A Nanobody Against a DUF6973 Domain: Mutations at the Interface, One Design at a Time

The target is a DUF6973 domain-containing protein from Bacillus.

Target sequence, numbered from 1 along the chain: MNMAKAYYPSSTHNGKGDAFRHSYWNALMCKSIGCSNAKIVADNHERYNPGPQKEHDMDYYNNQKGRDMYQWRVHNGWSVSPQAMADNLRQDIRNGLLKYISYQYDSNGSLWWTNQ

Starting nanobody, also numbered straight along its chain: EVQLQESGGGLVQAGGSLRLSCAASGRTFSTSAMGWFRQAPGKEREFVAEIILKNDITYYADSVKGRFTISRDNAKNTVYLQMNSLKPEDTAVYYCAAFDYDSPLYLYWGQGTQVTVSS

Folding the sequences together gives this model.
Amino acid sequence: MNMAKAYYPSSTHNGKGDAFRHSYWNALMCKSIGCSNAKIVADNHERYNPGPQKEHDMDYYNNQKGRDMYQWRVHNGWSVSPQAMADNLRQDIRNGLLKYISYQYDSNGSLWWTNQ
Amino acid sequence: EVQLQESGGGLVQAGGSLRLSCAASGRTFSTSAMGWFRQAPGKEREFVAEIILKNDITYYADSVKGRFTISRDNAKNTVYLQMNSLKPEDTAVYYCAAFDYDSPLYLYWGQGTQVTVSS
């Protein structure tokens, strides 16, 4: 079972679980192929999915935050193990550093910070 | 787990063609995408091409556009890279990759196949 579902079992599509999944996927790609290649692959995947602009904005943002977190850990000499990066992103989500879509006040959804 | 096996590499003269194959096993072809990367001696691995498995949309690195074509065969769980108009700078080990949202790693690699383009 994927890590996003384990950490965010109540999250729906475009929720905080999706924020984790997109950012974590990008961090793992940075580790495997470098962040330049990771951006190419992530952008390709986003471009083939038509949908509302706010979902694209959310996904591009969270994808970049995953790559940024990887680069920050490397810059500081911190571990880039899969678990260390997952823990960092969970904390980033708790601290409101990623975005998700909430339908609480707008049936079409709106962008929110992950601590809201 | 997904296991990937590349084949079809070899030695070819500049201007020639090769067709690489990547056979996938373990999981179905319902994964998100498959693609090819390459690594020349002393260089970092670089993106070559990708196919999105749900709709067959393809993407290419600028250096190979118009010369390389990625395709797949749903019946055989196999992805192909047709390489035409080969140049010496295409010499590299070519790696197949698969992207799987259901895997905690999201990325699987093959062992690679050598392509050498002589002048």
């Amino acid at each position: 079972m994927n890590m996003a579902k384990a950490y965010y079992p109540s999250s729906t599509h475009n929720g905080k679980g999706d924020a984790f999944r997109h950012s974590y996927w990008n961090a793992l790609m940075c580790k495997s192929i470098g962040c330049s290649n990771a951006k190419i692959v992530a952008d390709n995947h986003e471009r083939y999915n038509p949908g509302p602009q706010k979902e694209h904005d959310m996904d591009y943002y969270n994808n970049q935050k995953g790559r940024d977190m990887y680069q920050w850990r490397v810059h500081n000499g911190w571990s880039v193990s899969p678990q260390a990066m997952a823990d960092n992103l969970r904390q980033d989500i708790r601290n409101g550093l990623l975005k998700y879509i909430s339908y609480q006040y707008d049936s079409n959804g709106s962008l929110w910070w992950t601590n809201q | 787990e997904v296991q990937l096996q590349e084949s079809g590499g070899g030695l070819v003269q500049a201007g020639g063609s090769l067709r690489l194959s990547c056979a996938a096993s373990g999981r179905t072809f319902s994964t998100s995408a498959m693609g090819w990367f390459r690594q020349a001696p002393g260089k970092e691995r670089e993106f070559v091409a990708e196919i999105i498995l749900k709709n067959d949309i393809t993407y290419y690195a600028d250096s190979v556009k118009g010369r390389f074509t990625i395709s797949r065969d749903n019946a055989k769980n196999t992805v192909y890279l047709q390489m035409n108009s080969l140049k010496p700078e295409d010499t590299a080990v070519y790696y197949c990759a698969a992207f799987d949202y259901d895997s905690p790693l999201y990325l699987y690699w093959g062992q690679g196949t050598q392509v050498t383009v002589s002048s």

Both the structures and the effects described here are computed, the effects being judged from the predicted binding interface; none of them has been measured.

The first design is made from the starting nanobody, which serves as the baseline. It combines S32Q in CDR1 with E50T in CDR2. The binder's Ser32 has no steady contact with the target, while its Glu50 hydrogen-bonds to target residues Asn44 and His45. Glutamine is a longer polar side chain than serine; threonine is smaller than glutamate and carries no charge.

Predicted affinity is lower, and the baseline stays as it is. Neither new side chain settles into a dependable position, so there are no replacement contacts to read. Loss of the acidic group at position 50 may contribute, but the two mutations were made together and their effects cannot be separated.

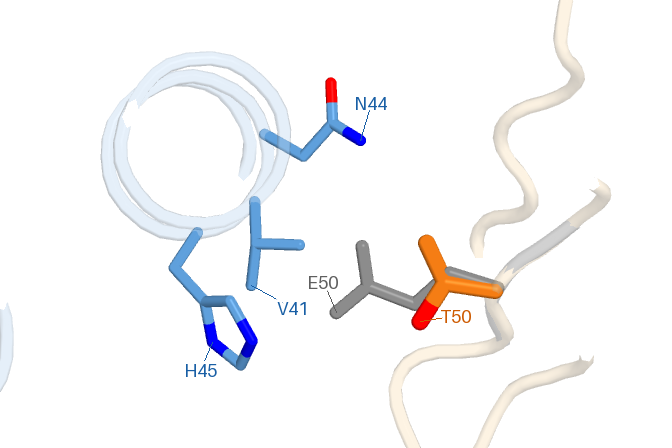
E50T near target residues Val41, Asn44 and His45, with the old side chain in gray, the new one in orange and the target in blue, the variant being laid onto the earlier pose. These views use one predicted model apiece and draw its polar contacts as dashes; the text counts only contacts that most of the models share.

The next design changes two neighbors in CDR3, Y106Q and L107G. Tyr106 makes no steady contact in the baseline, and Leu107 packs against the target's Ser32. The mutations replace an aromatic ring with a polar chain and remove a hydrophobic side chain altogether.

This is expected to be a far weaker binder, so the baseline is kept. The model gives no reliable placement for Gln106 or Gly107. One possible reason is that glycine makes the loop more flexible, though the glutamine could equally be at fault.

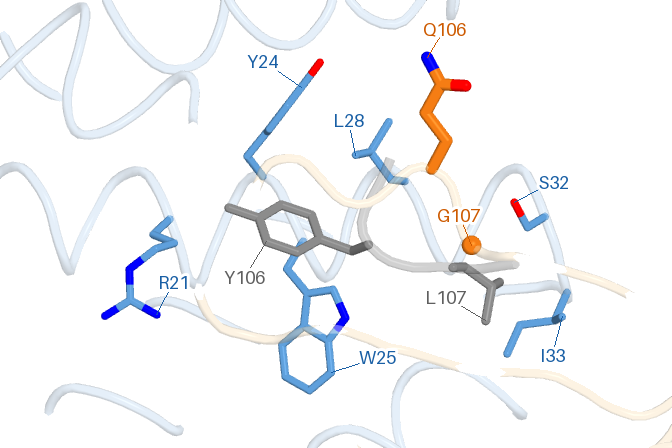
Y106Q and L107G, laid onto the earlier pose, near target residues Arg21, Tyr24, Trp25, Leu28, Ser32 and Ile33.

D102Y is a single mutation in CDR3. Asp102 has no steady contact with the target, and the mutation exchanges its small, negatively charged side chain for a large aromatic one.

Predicted affinity is essentially unchanged, and the mutation is not carried forward. Tyr102 only grazes the target's Arg21, probably too slight a contact to shift the balance.

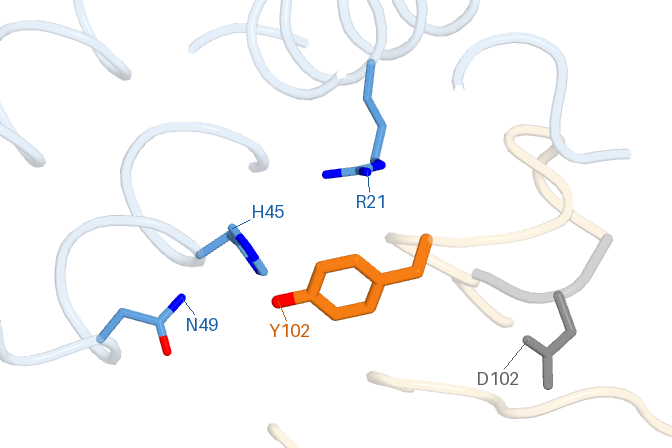
D102Y near target residues Arg21, His45 and Asn49, with the old binder laid onto the new pose.

L107A returns to position 107 in CDR3, this time alone. The baseline's Leu107 still packs on the target's Ser32; alanine keeps a small nonpolar group there but reaches much less far.

Predicted affinity is far higher, and L107A becomes part of the baseline. Ala107 itself has no steady contact. The gains lie elsewhere in CDR3: Phe99 now packs on Trp25 and His45, and the backbone of Pro104 hydrogen-bonds to Trp25. A likely reading is that the smaller side chain lets the loop fit more closely, at little cost, since leucine was resting on a polar serine.

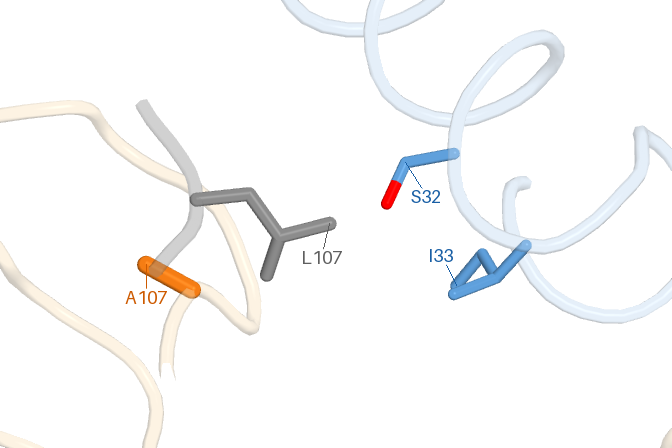
L107A near target residues Ser32 and Ile33.

Two more CDR3 positions change together in Y101K and P104K. Tyr101 has no steady contact. Pro104 packs on the target's Trp25 and hydrogen-bonds to it through its backbone. Each mutation introduces a long, positively charged side chain.

The result is expected to be a stronger binder, and both lysines join the baseline. The listed contacts do not explain why: Lys101 still touches nothing steadily, Lys104 keeps both of the interactions proline made, and two contacts disappear elsewhere, Asn55 with Tyr48 and Phe99 with Trp25. The gain belongs to the pair, not to either lysine.

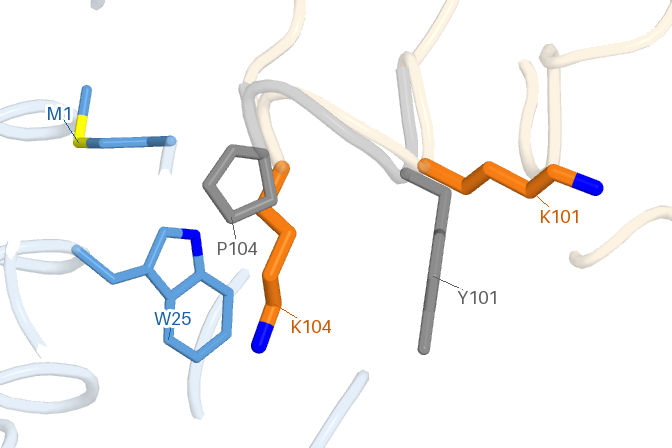
Y101K and P104K near target residues Met1 and Trp25.

The following design pairs two CDR2 mutations, E50R and Y59F. Glu50 hydrogen-bonds to the target's Asn44 and His45. Tyr59 packs on Asn44, and its side chain hydrogen-bonds to that residue's backbone. Arginine reverses the charge at position 50, while phenylalanine keeps the ring at position 59 but lacks the hydroxyl.

Predicted affinity is far lower, and the baseline is retained. The model cannot place either replacement with confidence. Both mutations remove chemistry that the old hydrogen bonds relied on, which plausibly explains the drop, though not how it divides between them.

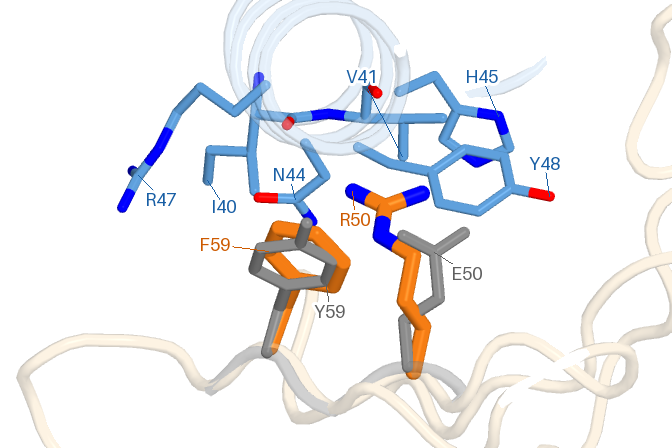
E50R and Y59F, laid onto the earlier pose, near target residues Ile40, Val41, Asn44, His45, Arg47 and Tyr48.

Y59S and Y106D exchange two tyrosines for small polar residues. Tyr59, in CDR2, packs on the target's Asn44 and bonds to its backbone; Tyr106, in CDR3, now packs on Val41. Serine retains a hydroxyl but no ring, and aspartate brings a negative charge.

A far weaker binder is predicted, and neither mutation is kept. The positions of both new side chains remain uncertain. Losing two aromatic surfaces at once is a reasonable explanation, with the added charge opposite a hydrophobic valine a further possible burden.

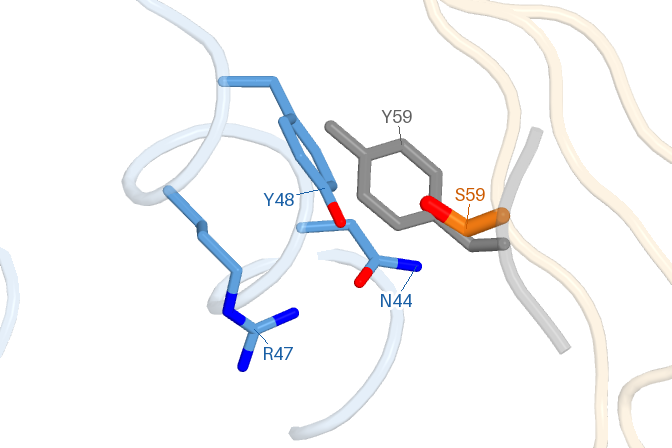
Y59S near target residues Asn44, Arg47 and Tyr48.

L105V and Y106K are adjacent mutations in CDR3. Leu105 packs on the target's Leu28 and Met29, and Tyr106 on Val41. Valine is a slightly shorter hydrophobic residue, whereas lysine replaces an aromatic ring with a flexible charged chain.

Here too predicted affinity falls a long way, leaving the baseline unchanged. Neither residue has a trustworthy modelled position. A charged lysine probably suits the surface around Val41 poorly, but the shortened residue at 105 may share the blame.

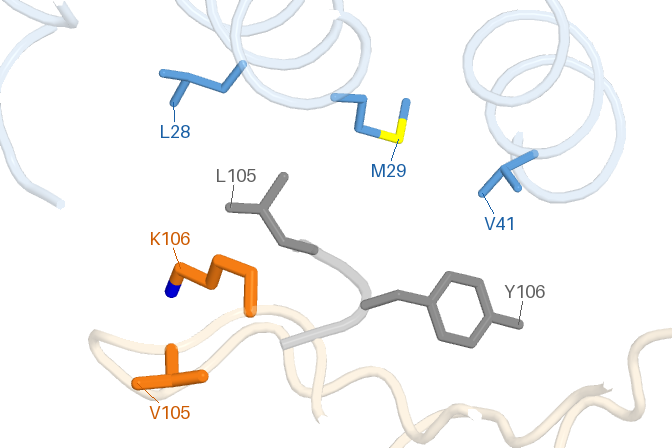
L105V and Y106K, laid onto the earlier pose, near target residues Leu28, Met29 and Val41.

K104I and L105M exchange two side chains for hydrophobic ones. Lys104 packs on the target's Trp25 and holds it with a backbone hydrogen bond; Leu105 packs on Leu28 and Met29.

The design is expected to bind far more weakly, and the baseline stands. Ile104 packs on Arg21 and Trp25 but loses the backbone hydrogen bond, and Met105 keeps Leu28 while losing Met29. Phe99 regains Trp25, evidently not enough to compensate. The lost contacts are the likely cause, though which matters more is unresolved.

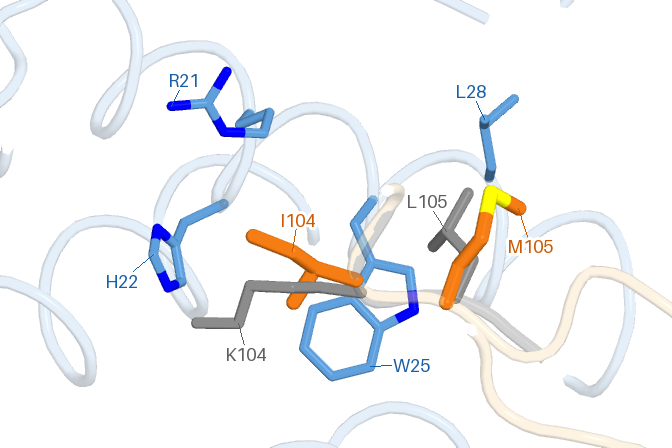
K104I and L105M near target residues Arg21, His22, Trp25 and Leu28, with the old binder laid onto the new pose.

I52A in CDR2 is combined with Y106N in CDR3. Ile52 packs on the target's Tyr48, and Tyr106 on Val41. Alanine trims the first side chain to a methyl group; asparagine replaces the second with a short polar one.

Predicted affinity is much lower, so both mutations are dropped. No dependable contacts can be described for either replacement. Each gives up hydrophobic surface, a plausible reason for the loss, but neither was tested alone.

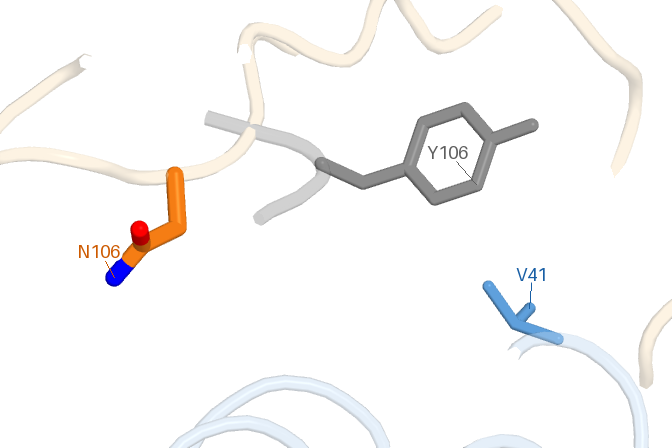
Y106N, laid onto the earlier pose, near target residue Val41.

N55T and L105T put threonine at two positions. Asn55, in CDR2, has no steady contact in the current baseline, while Leu105, in CDR3, packs on the target's Leu28 and Met29.

The pair lowers predicted affinity, and the baseline is not updated. Thr55 still makes no steady contact. Thr105 packs on and hydrogen-bonds to Ser32, but no longer covers Leu28 and Met29. Phe99 gains Val41, while framework residue Trp109 loses Ile33. The new polar contact probably does not repay the lost hydrophobic packing.

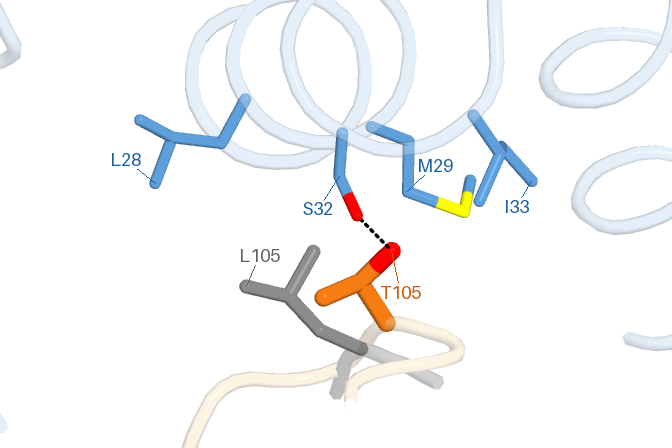
L105T near target residues Leu28, Met29, Ser32 and Ile33.

N55G and T58P both alter CDR2, at residues without steady target contacts. Glycine removes a side chain and allows the backbone more freedom; proline restricts it.

This design has higher predicted affinity, and both mutations enter the baseline. The new residues still touch nothing steadily, but their surroundings change: the backbone of Lys54 hydrogen-bonds to Tyr48, and Ile57 packs on the same residue. Tyr59 exchanges its hydrogen bond to the backbone of Asn44 for one to the backbone of Tyr48. The two mutations may together favor a loop shape that meets Tyr48 better; their separate shares are unknown.

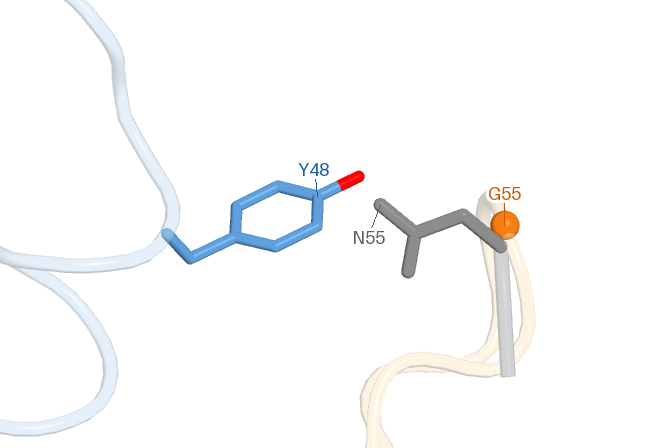
N55G near target residue Tyr48.

I52L in CDR2 is joined with L105R in CDR3. Ile52 now packs on both His45 and Tyr48 of the target, and Leu105 on Leu28 and Met29. The first mutation merely rearranges a hydrophobic side chain; the second introduces a long, charged one.

Predicted affinity drops sharply, and the baseline is kept. Leu52 preserves both contacts, but Arg105 has only a faint contact with Met29. Phe47 loses Val41, Phe99 gains it, and Tyr59 gives up Tyr48 for a hydrogen bond to the backbone of Asn44. The charge placed against a hydrophobic patch is the likelier culprit, though I52L is not cleared.

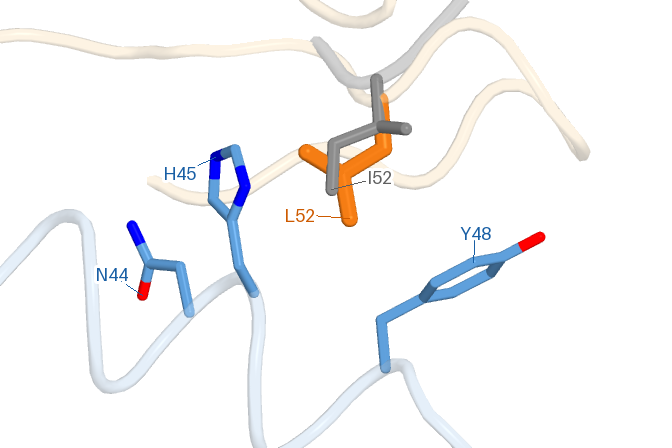
I52L near target residues Asn44, His45 and Tyr48.

E50M and K104W bring together CDR2 and CDR3. Glu50 hydrogen-bonds to the target's Asn44 and His45; Lys104 packs on Trp25 and bonds to it through its backbone. Methionine is uncharged and hydrophobic, and tryptophan is large and aromatic.

A much weaker binder is expected, so neither mutation is adopted. The modelled positions of both side chains are unreliable. Methionine cannot replace glutamate's charged hydrogen-bonding group, which may be the main problem, but the bulky tryptophan is also a suspect.

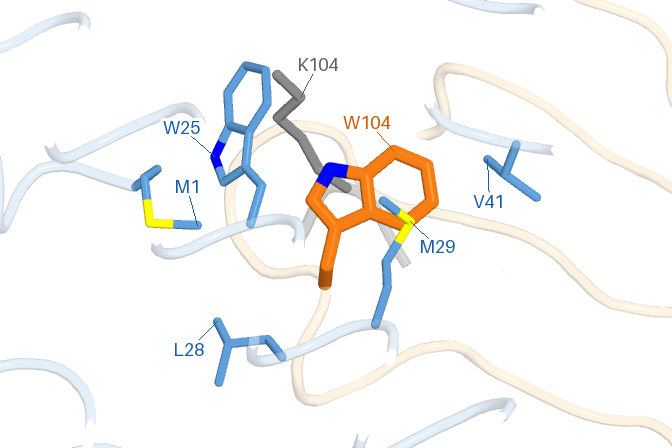
K104W near target residues Met1, Trp25, Leu28, Met29 and Val41.

Y59V is a single mutation in CDR2. Tyr59 packs on the target's Asn44 and Tyr48, and its side chain hydrogen-bonds to the backbone of Tyr48. Valine is smaller and has no hydroxyl.

Predicted affinity is lower, and tyrosine remains in the baseline. Val59 still packs on Asn44 and Tyr48, but the side-chain hydrogen bond is gone, as is the one from the backbone of Lys54 to Tyr48. With no second mutation to confuse matters, the loss of hydrogen bonding is a likely reason.

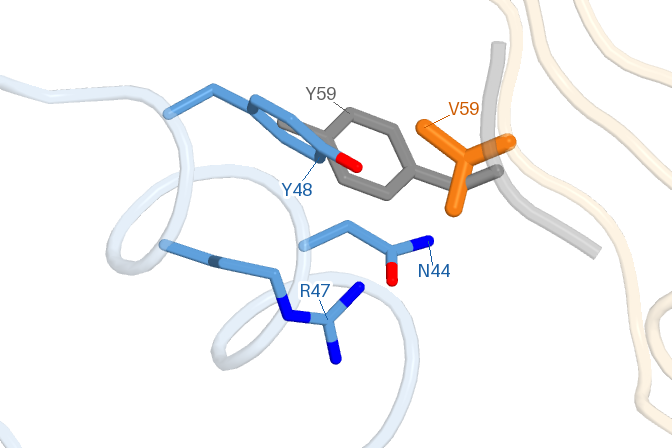
Y59V near target residues Asn44, Arg47 and Tyr48.

E50D and Y59I change two CDR2 residues again. Glu50 bonds to the target's Asn44 and His45, and Tyr59 makes the contacts just described. Aspartate keeps the negative charge on a shorter side chain; isoleucine is hydrophobic but lacks the ring and hydroxyl.

Predicted affinity is far lower, and the baseline does not move. Neither side chain can be placed dependably. Aspartate may be too short to serve in glutamate's place, while isoleucine, like valine, cannot make tyrosine's hydrogen bond.

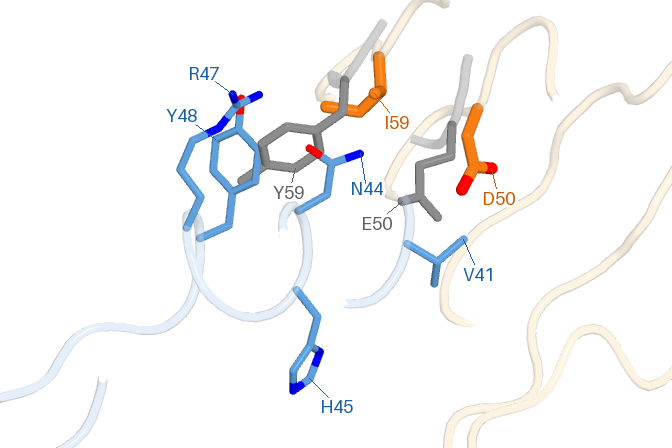
Y59I and E50D near target residues Val41, Asn44, His45, Arg47 and Tyr48.

I57M in CDR2 accompanies K104W in CDR3. Ile57 packs on the target's Tyr48, and Lys104 holds Trp25 by packing and a backbone hydrogen bond. Methionine is a more flexible hydrophobic residue than isoleucine.

There is no meaningful change in predicted affinity, and the mutations are not carried forward. Met57 still packs on Tyr48. Trp104 keeps both interactions with Trp25 and adds packing on Arg21, while Phe99 also reaches Trp25. Preserved contacts fit the level result. Tryptophan at 104 is therefore tolerated in this pairing, which shifts suspicion for the earlier failure toward E50M without proving it.

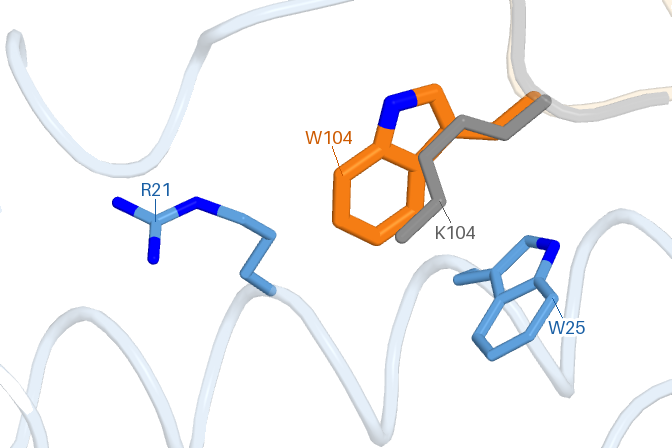
K104W near target residues Arg21 and Trp25.

K104P, a single CDR3 mutation, puts back the proline that once occupied this position. Lys104 packs on the target's Trp25 and hydrogen-bonds to it through its backbone.

The two designs are predicted to bind about equally well, and the baseline keeps its lysine. Pro104 makes the same two interactions, and Phe99 gains packing on Trp25. The charge at 104 thus appears to matter little in this background, probably because the backbone supplies the hydrogen bond.

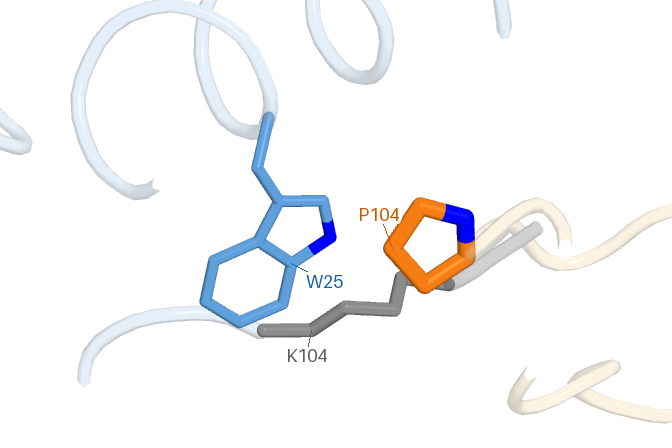
K104P near target residue Trp25.

Y59L in CDR2 is paired with K104V in CDR3. Tyr59 packs on the target's Asn44 and Tyr48 and bonds to the latter's backbone; Lys104 packs on Trp25 with its backbone hydrogen bond. Both replacements are purely hydrophobic.

Predicted affinity is far lower, and the baseline is left intact. Leu59 and Val104 keep the packing, but the hydrogen bonds at both positions vanish, along with the one from Lys54 to Tyr48. Packing alone apparently does not make up for them.

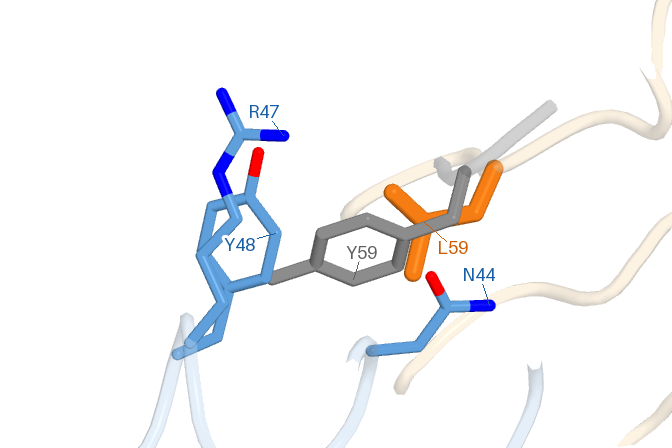
Y59L near target residues Asn44, Arg47 and Tyr48.

The best design overall is the last baseline, which carries Y101K, P104K and L107A in CDR3 and N55G and T58P in CDR2. It is expected to be a far stronger binder than the starting nanobody.

Final sequence: EVQLQESGGGLVQAGGSLRLSCAASGRTFSTSAMGWFRQAPGKEREFVAEIILKGDIPYYADSVKGRFTISRDNAKNTVYLQMNSLKPEDTAVYYCAAFDKDSKLYAYWGQGTQVTVSS

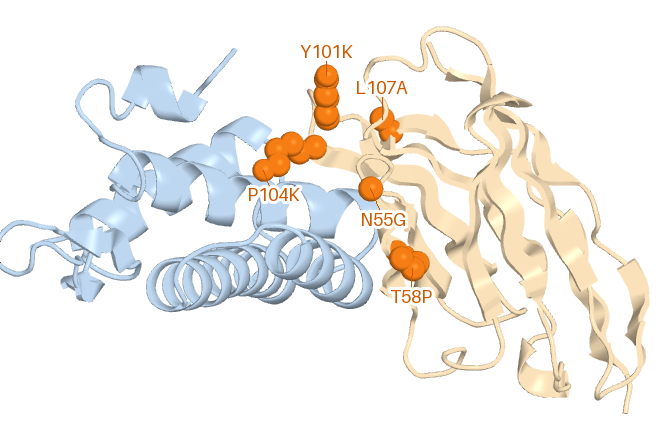
The whole final complex, with the target in pale blue, the binder in pale orange and the side chains that differ from the start as orange spheres.

On this target, the predictions favor a binder that combines hydrophobic packing with a few well-placed hydrogen bonds. In CDR2, position 50 favors glutamate, facing Asn44 and His45: threonine, arginine, methionine and aspartate all accompanied losses, though always with a second mutation. Position 59 favors tyrosine, whose ring packs and whose side chain hydrogen-bonds. Valine alone lowers predicted affinity, and phenylalanine, serine, isoleucine and leucine all appeared in weaker pairs. Ile52 is best kept for His45 and Tyr48, although its alternatives were never isolated.

In CDR3, leucine at 105 suits Leu28 and Met29; valine, methionine, threonine and arginine each came with a loss, again in pairs. Tyrosine at 106 suits Val41, and polar or charged replacements there are best avoided, with the same reservation. At 104, the backbone hydrogen bond to Trp25 seems more important than the side chain's identity: lysine and proline serve equally well, tryptophan was tolerated with I57M, and isoleucine and valine lost the bond in much weaker pairs. Position 107 favors a small alanine over leucine, but glycine there, tested with Y106Q, gives no support for trimming further.

Residues without direct contacts deserve attention too. The pair N55G and T58P is favored, perhaps through loop shape, and so is the pair Y101K and P104K, for reasons the contacts leave open.